# Tuning a minibinder against a WG repeat protein

The target was a WG repeat-containing protein from Campylobacterales, possibly a single domain of it: MARVELNRRWGFIDRSGKFVIEPKFDDAWNFNEGLAGVKLNGKYGFIDKNGEFVIKPNFDDAWYFREGLASVGLNGKIGLIDKSGKFVIKPKFDDAWNFNEGLAGVKLNGKYGFIDKSGKIVIEPIFDDIDY

The starting design was a 92-residue minibinder: NKELREKVAKDFIKYLKEHFKGNREFGKEAEKIISSFFKENLDSEDFFSDEGIEELIKKIAKALKKLGFKPTWKERFEFFKKLRRLMAKALQ

Here is the predicted structure of the unmutated complex.
Amino acid sequence: MARVELNRRWGFIDRSGKFVIEPKFDDAWNFNEGLAGVKLNGKYGFIDKNGEFVIKPNFDDAWYFREGLASVGLNGKIGLIDKSGKFVIKPKFDDAWNFNEGLAGVKLNGKYGFIDKSGKIVIEPIFDDIDY
Amino acid sequence: NKELREKVAKDFIKYLKEHFKGNREFGKEAEKIISSFFKENLDSEDFFSDEGIEELIKKIAKALKKLGFKPTWKERFEFFKKLRRLMAKALQ
Repeated sequence: MARVELNRRWGFIDRSGKFVIEPKFDDAWNFNEGLAGVKLNGKYGFIDKNGEFVIKPNFDDAWYFREGLASVGLNGKIGLIDKSGKFVIKPKFDDAWNFNEGLAGVKLNGKYGFIDKSGKIVIEPIFDDIDY
Repeated sequence: NKELREKVAKDFIKYLKEHFKGNREFGKEAEKIISSFFKENLDSEDFFSDEGIEELIKKIAKALKKLGFKPTWKERFEFFKKLRRLMAKALQ
């Protein structure tokens, strides 16, 4: 299934070029791990391959799913959700990077540290800067 | 395919220059460094995937940080969205 834009709306087509999901989204990701992030009426949610919302539009910003987790922005803070939309980490970080070898760099109160995929702090936020 | 990636790179660099206008000048050195990342990925089939675009934005963000721009999470997300739109438009 391929993501396409028609008249400033995003939808999805099959290999024959026929719409499976009609153009209606303000923004859309490709499908990753069975879900596609989409923006509707200014908020991000996630749809399945039938175009049905698995995670209703609620977030200001949302990255795509990678290794069962997605980084989301809500009210200027960053959290992590699973594929059901449940917070593994409630929105609290000021900055976050993708997981690499099971760890993600995060910023809290102006300092950088690292978390694991369960949201557990592995390295306390005490560093002024980090490199991934 | 080569011409497509070069156009995307040019348009994205133009976007970054406009984004940082009035804050810090986006000089020719920054343009050269960022442009090289698009050439580095010319032969990758992952270039148009969300993961490929994310890796490219990560390289660009690191370069911008070393040059003193240090983009925030929100800015990196907006850059990712812009680059993805430019790529999709170029494939039309």

The binder's helices 3 and 4 lay across a surface of strands and loops. There the target presented an aromatic stretch of Trp29, Trp63, Tyr64 and Trp97, bordered by acidic residues such as Asp27, Asp61, Asp95 and Asp129, and by Arg3 and Arg66. All structures and binding outcomes here were predicted by computer, not measured.

## Helix 4 and the target's N-terminal region

Round 1 made Phe80→His in helix 4, where the phenylalanine rested against the target's Trp29, Trp63 and Tyr64. The variant was predicted to bind better and became the running best. Histidine kept both tryptophan contacts, while the binder's Asp50 gained a salt bridge to target Arg3. A smaller, more polar ring may have let its neighbors settle more favorably.

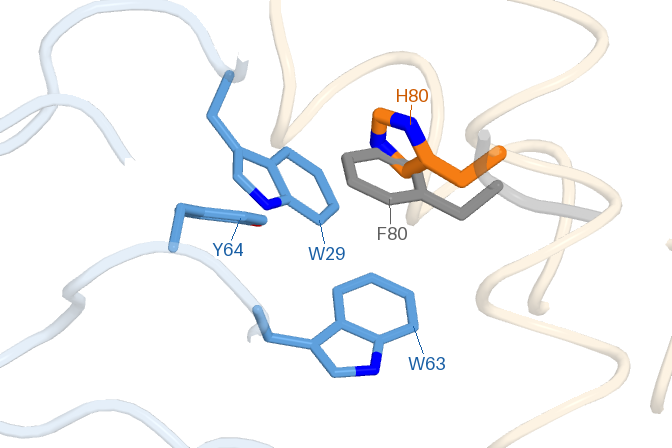
Phe80→His beside target Trp29, Trp63 and Tyr64, with the old side chain gray, the new one orange and target residues blue. Only one of the repeated predictions is pictured each time, with dashes for its possible hydrogen bonds; the description keeps to bonds found in a majority of the models.

Round 2 tried Ala88→Gly, removing a methyl group that sat on target Trp10. This left predicted affinity about the same, and alanine stayed. Glycine only grazed Trp10, suggesting that this small contact mattered little.

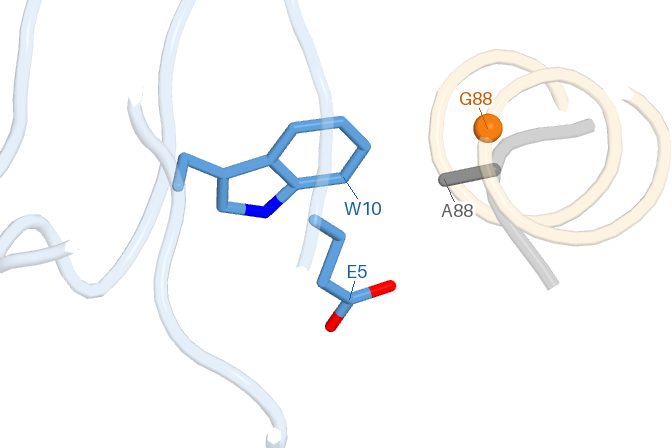
Ala88→Gly near target Glu5 and Trp10.

Round 3 tested Arg84→Phe. The arginine lay against the target's Arg3 and Trp29 and formed a salt bridge with its Asp27. The variant was predicted to bind less tightly than the running best, and could not be placed reliably on the target. Pairing with Asp27 probably outweighed any repulsion from Arg3.

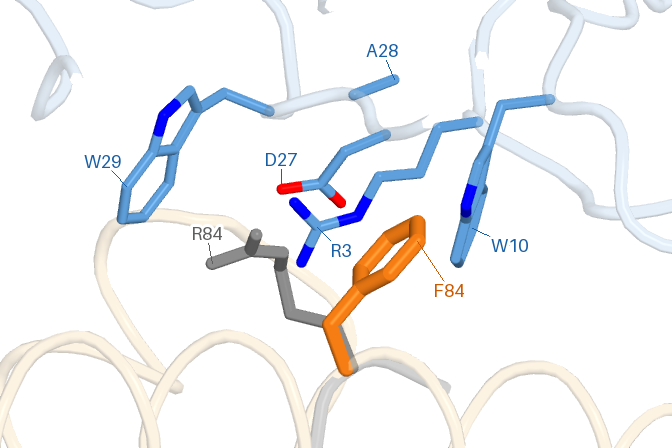
Arg84→Phe, overlaid on the earlier design's pose, with target Arg3, Asp27 and Trp29.

Round 4 made Lys89→Arg late in helix 4, where lysine had no lasting contact with the target. The predicted consequence was a gain in binding, and the mutation was kept. Arginine formed a salt bridge with target Glu5, probably helped by its longer reach and broad charged tip.

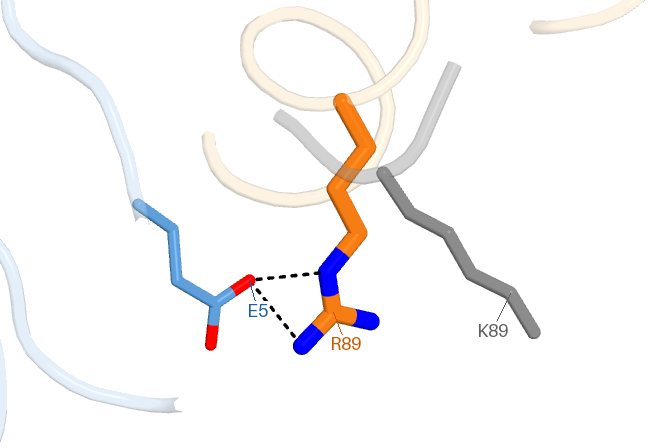
Lys89→Arg with target Glu5.

## Helix 3 and the binder's loops

Round 5 combined Phe48→Tyr + Lys65→Glu + Lys70→Pro. Phe48, in a loop, had brushed target Asn30. Lys65 in helix 3 and Lys70 in the next loop both paired with target Asp129, and Lys65 also hydrogen-bonded to the target's Ile130 backbone. Predicted recognition deteriorated sharply, with no dependable pose, and the set was dropped. Losing positive charge beside an acidic loop was a plausible cause, but no single mutation could be blamed.

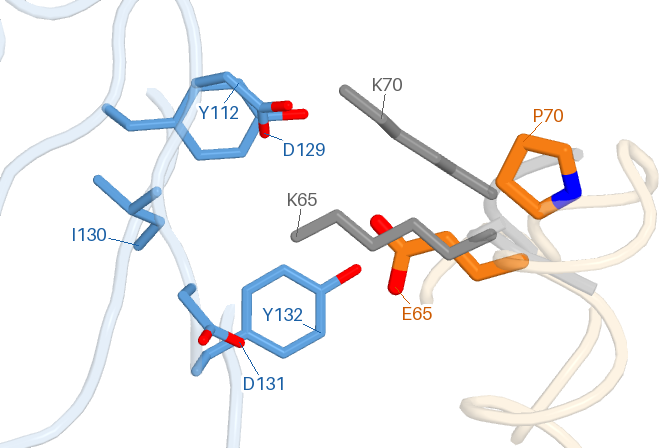
Lys65→Glu and Lys70→Pro, overlaid on the earlier design's pose, by target Asp129, Ile130 and Asp131.

Round 6 changed helix 3 by Lys58→Gln, replacing a positive charge close to the target's Arg66. Modelled binding was enhanced, giving a new running best. Glutamine only skimmed target Trp97 and Asn98, but the binder's Glu51 gained a salt bridge to Arg66. Relief of repulsion was the likely benefit.

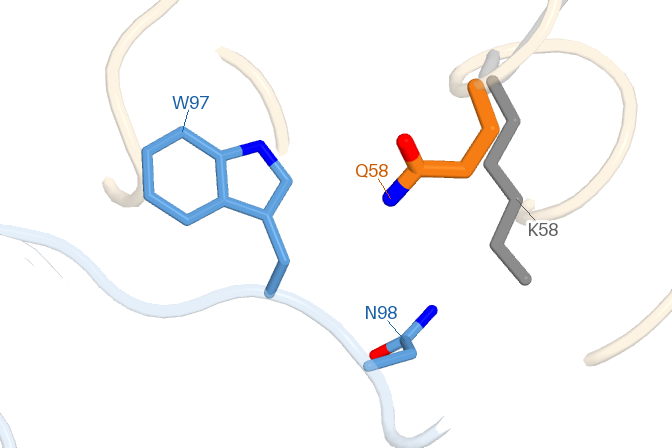
Lys58→Gln near target Trp97 and Asn98.

Round 7 tried Gln92→Tyr at the binder's C terminus, where glutamine touched target Val4 and Glu5 and hydrogen-bonded to the latter's backbone. The variant was predicted to bind worse and was set aside. Tyrosine kept only the Val4 contact, so its bulk apparently did not repay the lost hydrogen bond.

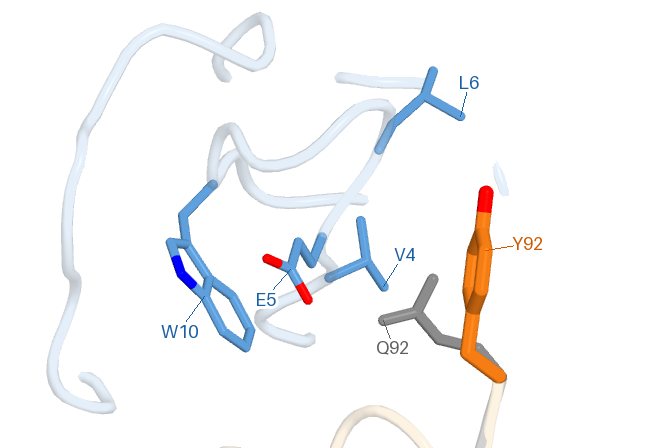
Gln92→Tyr with target Val4, Glu5 and Trp10.

## Around the target's Trp63 and Tyr64

Round 8 tested Glu54→Phe in helix 3. The glutamate lay against target Trp63, hydrogen-bonded to Tyr64 and Asn98, and formed a salt bridge with Arg66. Introducing phenylalanine greatly decreased predicted affinity, so glutamate stayed. The ring touched all of those residues but could not reproduce the polar bonds, and the binder's Lys70 lost its bridge to target Asp129. In this sequence, the packing apparently failed to compensate.

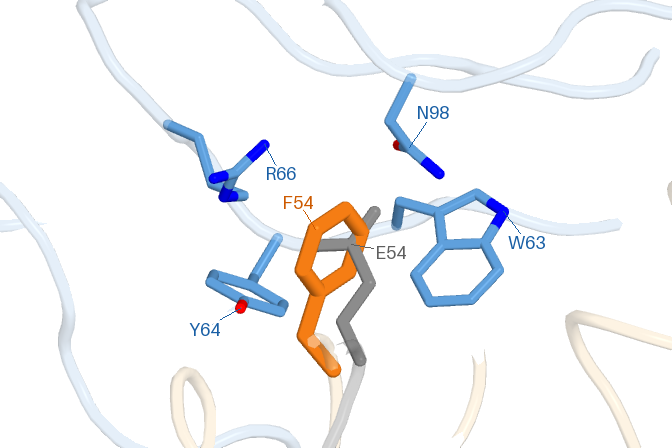
Glu54→Phe among target Trp63, Tyr64, Arg66 and Asn98.

Round 9 made Trp73→Asn in helix 4. The tryptophan spread over the target's Asp61, Trp63, Ser71, Val72, Gly73, Ile78 and Ala96, and hydrogen-bonded to Ser71. The variant was predicted to bind far less tightly than the running best, and no trustworthy arrangement emerged. Asparagine was presumably much too small to cover this patch.

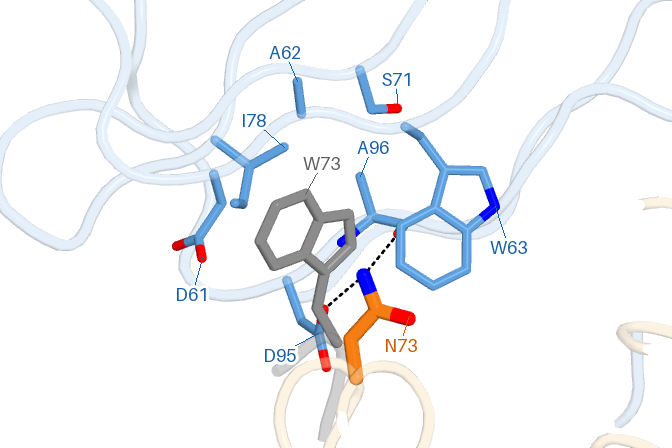
Trp73→Asn with target Trp63, Ser71, Ile78 and Asp95.

Round 10 combined Glu54→Phe + Pro71→Leu + Arg85→Asn. Glu54 still had its polar bonds to target Tyr64, Arg66 and Asn98, and the loop residue Pro71 grazed target Asp95. Arg85, in helix 4, touched the target's Trp10 and bonded to its Asp27 and Asp26 backbone. The result was a predicted gain, and all three were carried forward.

Phe54 lay against target Trp63, Arg66 and Asn98, Leu71 still only grazed Asp95, and Asn85 hydrogen-bonded to Arg3. The binder's Glu51 and Gln58 picked up hydrogen bonds to target Tyr64 and Asn98, perhaps standing in for Glu54. Since Phe54 had fared badly alone, the gain evidently depended on one or both companions, though the contacts did not show how.

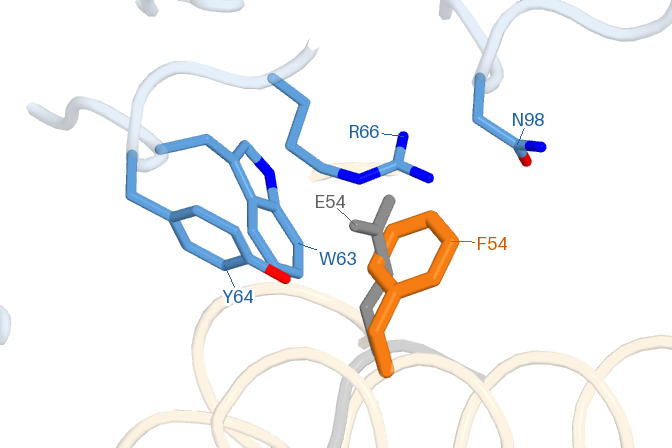
Glu54→Phe, from the combined variant, with target Trp63, Tyr64, Arg66 and Asn98.

Round 11 tried Glu51→Gln in helix 3, neutralizing a side chain that bonded to target Tyr64 and Arg66. Recognition was predicted to deteriorate, and glutamate was retained. Glutamine held no stable contact, and the binder's Phe54 and Gln58 lost their links to target Trp63 and Asn98, respectively. The negative charge probably steadied this whole stretch.

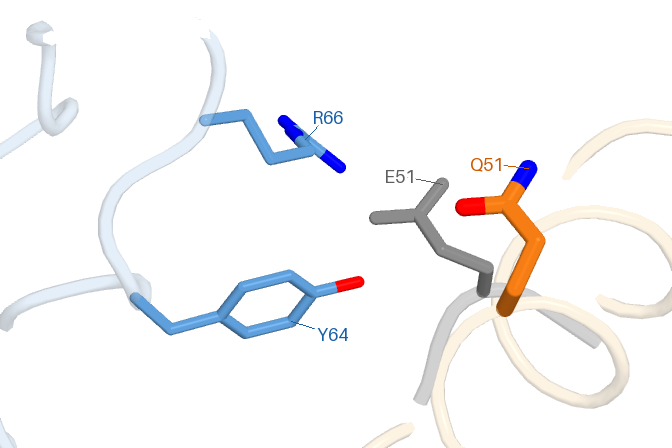
Glu51→Gln beside target Tyr64 and Arg66.

Round 12 made Trp73→Tyr, putting a smaller aromatic on the broad patch around target Ser71. Modelled binding was impaired, so tryptophan stayed. Tyrosine hydrogen-bonded to the target's Ser71 and Trp63 but no longer covered its Val72 and Gly73. Together with the asparagine result, this suggested that the full double ring mattered.

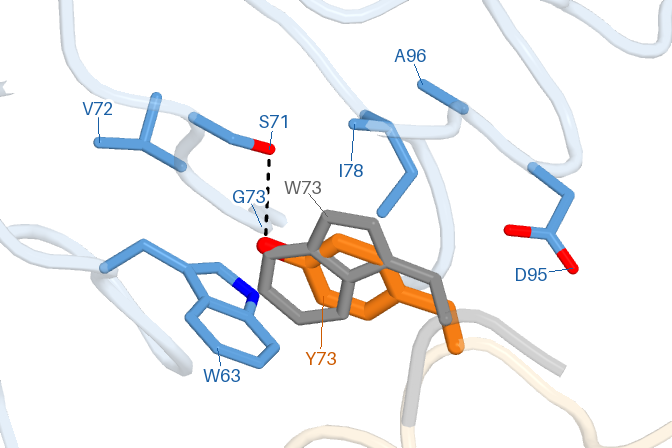
Trp73→Tyr with target Trp63, Ser71, Val72, Gly73 and Ile78.

## The charged borders and the surroundings of target Trp97

Round 13 tested Asn85→Asp, where asparagine hydrogen-bonded to target Arg3 and touched Trp10. The variant was predicted to bind no differently, and asparagine remained. Aspartate made a salt bridge with Arg3 but also sat near target Asp27, so attraction and repulsion may have cancelled.

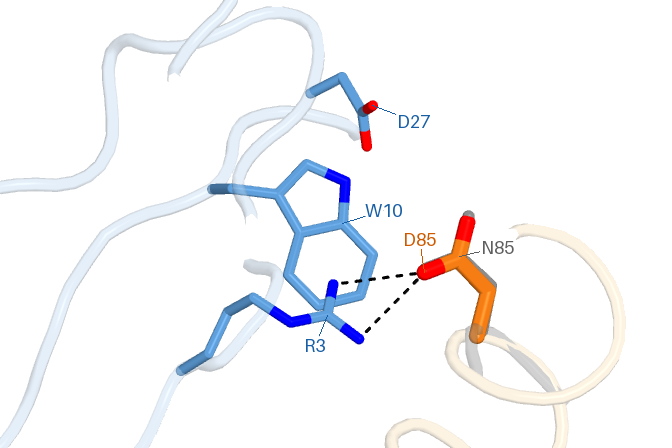
Asn85→Asp with target Arg3, Trp10 and Asp27.

Round 14 made Lys65→Pro, replacing a lysine that engaged the target's Asp129, Ile130 backbone and Tyr132. This decreased predicted affinity and was not kept. Proline had no sustained target contact. It lacked lysine's reach and charge, and may also have strained helix 3.

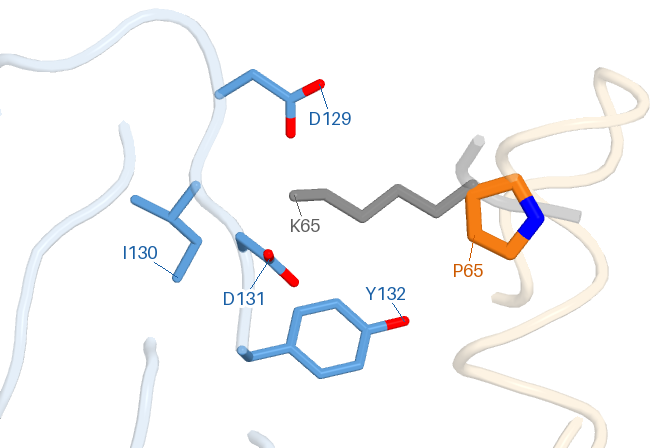
Lys65→Pro by target Asp129, Ile130 and Tyr132.

Round 15 tried Phe54→Trp, enlarging the ring that sat against target Trp63, Arg66 and Asn98. The variant was predicted to bind far less tightly than the running best and was discarded. Tryptophan kept only the Trp63 contact, and the binder's Asp50, Gln58 and Lys65 lost hydrogen bonds, although Asp50 found another. The larger ring may have nudged helix 3 out of position.

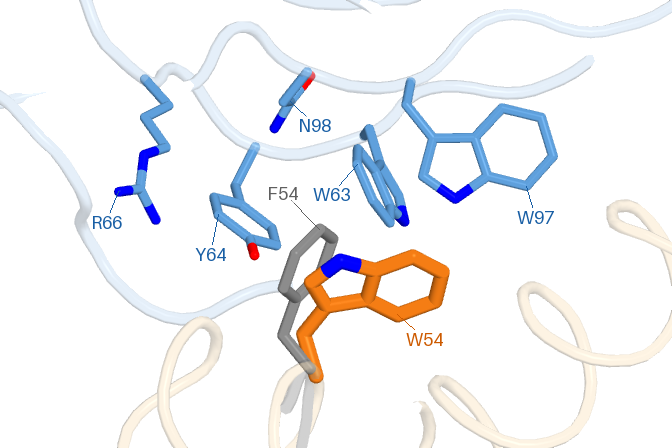
Phe54→Trp with target Trp63, Arg66 and Asn98.

Round 16 tested Arg76→Glu in helix 4. The arginine paired with target Asp95, hydrogen-bonded to the Ala96 backbone and lay on Trp97. The predicted consequence was a loss of binding, so arginine stayed. Glutamate touched only target Trp63, probably because a shorter, negative side chain could neither pair with the acid nor donate to the backbone.

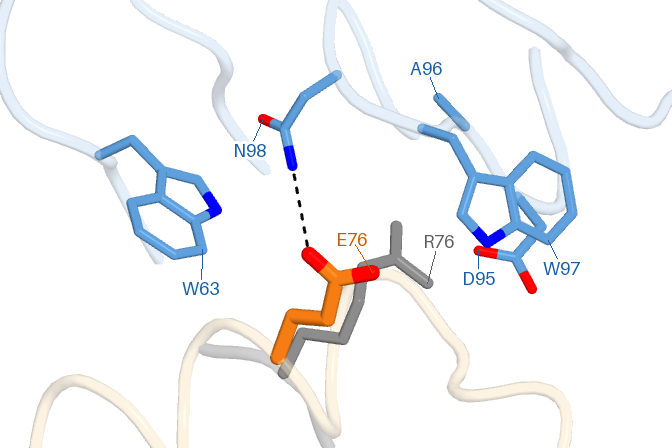
Arg76→Glu with target Trp63, Asp95, Ala96 and Trp97.

Round 17 made Lys65→Ile, again replacing the lysine that reached target Asp129, Ile130 and Tyr132. Recognition was predicted to worsen, and lysine was retained. Isoleucine settled on target Trp97 instead, and the binder's Lys70 also lost its bridge to Asp129. As with proline, giving up the charged link to this loop was the likely cost.

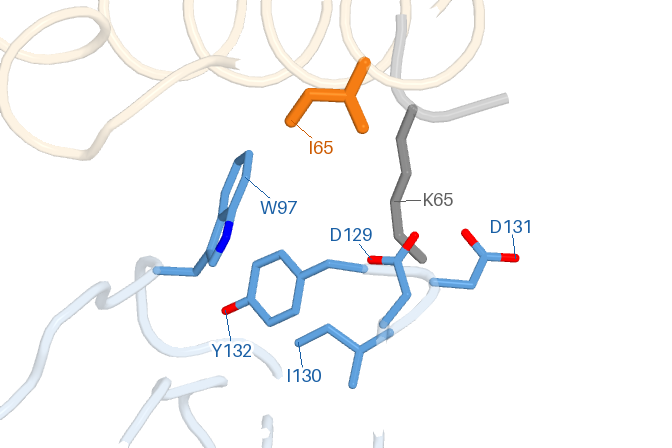
Lys65→Ile with target Trp97, Asp129, Ile130 and Tyr132.

## The interface as a whole

The overall best came from round 10 and carried Glu54→Phe + Lys58→Gln + Pro71→Leu + Phe80→His + Arg85→Asn + Lys89→Arg. It was predicted to bind far better than the starting design, with a confidently modelled interface.

Its sequence was: NKELREKVAKDFIKYLKEHFKGNREFGKEAEKIISSFFKENLDSEDFFSDEGIFELIQKIAKALKKLGFKLTWKERFEFHKKLRNLMARALQ

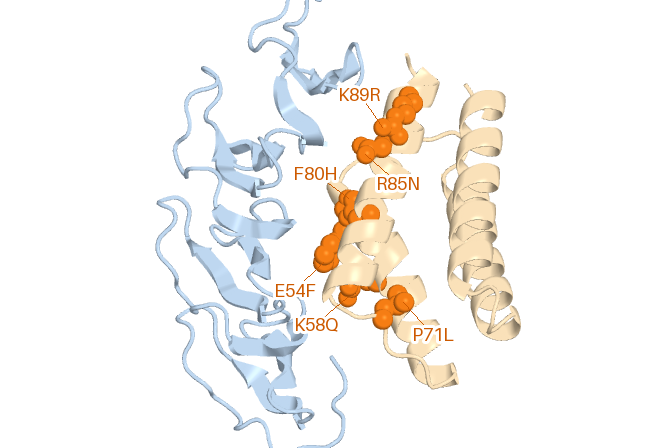
The final complex, with the target pale blue, the binder pale orange and side chains that differ from the start as orange spheres.

At the center, the predictions favored tryptophan at binder position 73 over smaller residues, and histidine over phenylalanine at 80. The binder's Phe77 also lay across target Trp29 and Trp63, but was never varied. Phenylalanine at 54 was favored only alongside Leu71 and Asn85, and tryptophan there was strongly disfavored.

Around that center, the predictions favored matching the target's charges: Lys65 toward its Asp129, Arg76 toward Asp95, Arg84 toward Asp27, Arg89 toward Glu5, and Glu51 toward Arg66. Neutral glutamine suited binder positions 58 and 92, while 85 accepted asparagine or aspartate and 88 alanine or glycine. The things to avoid were a lysine at 58 beside target Arg66, an acid facing target Asp95, and, as a rule, lone swaps of a well-paired polar side chain for a hydrophobic one.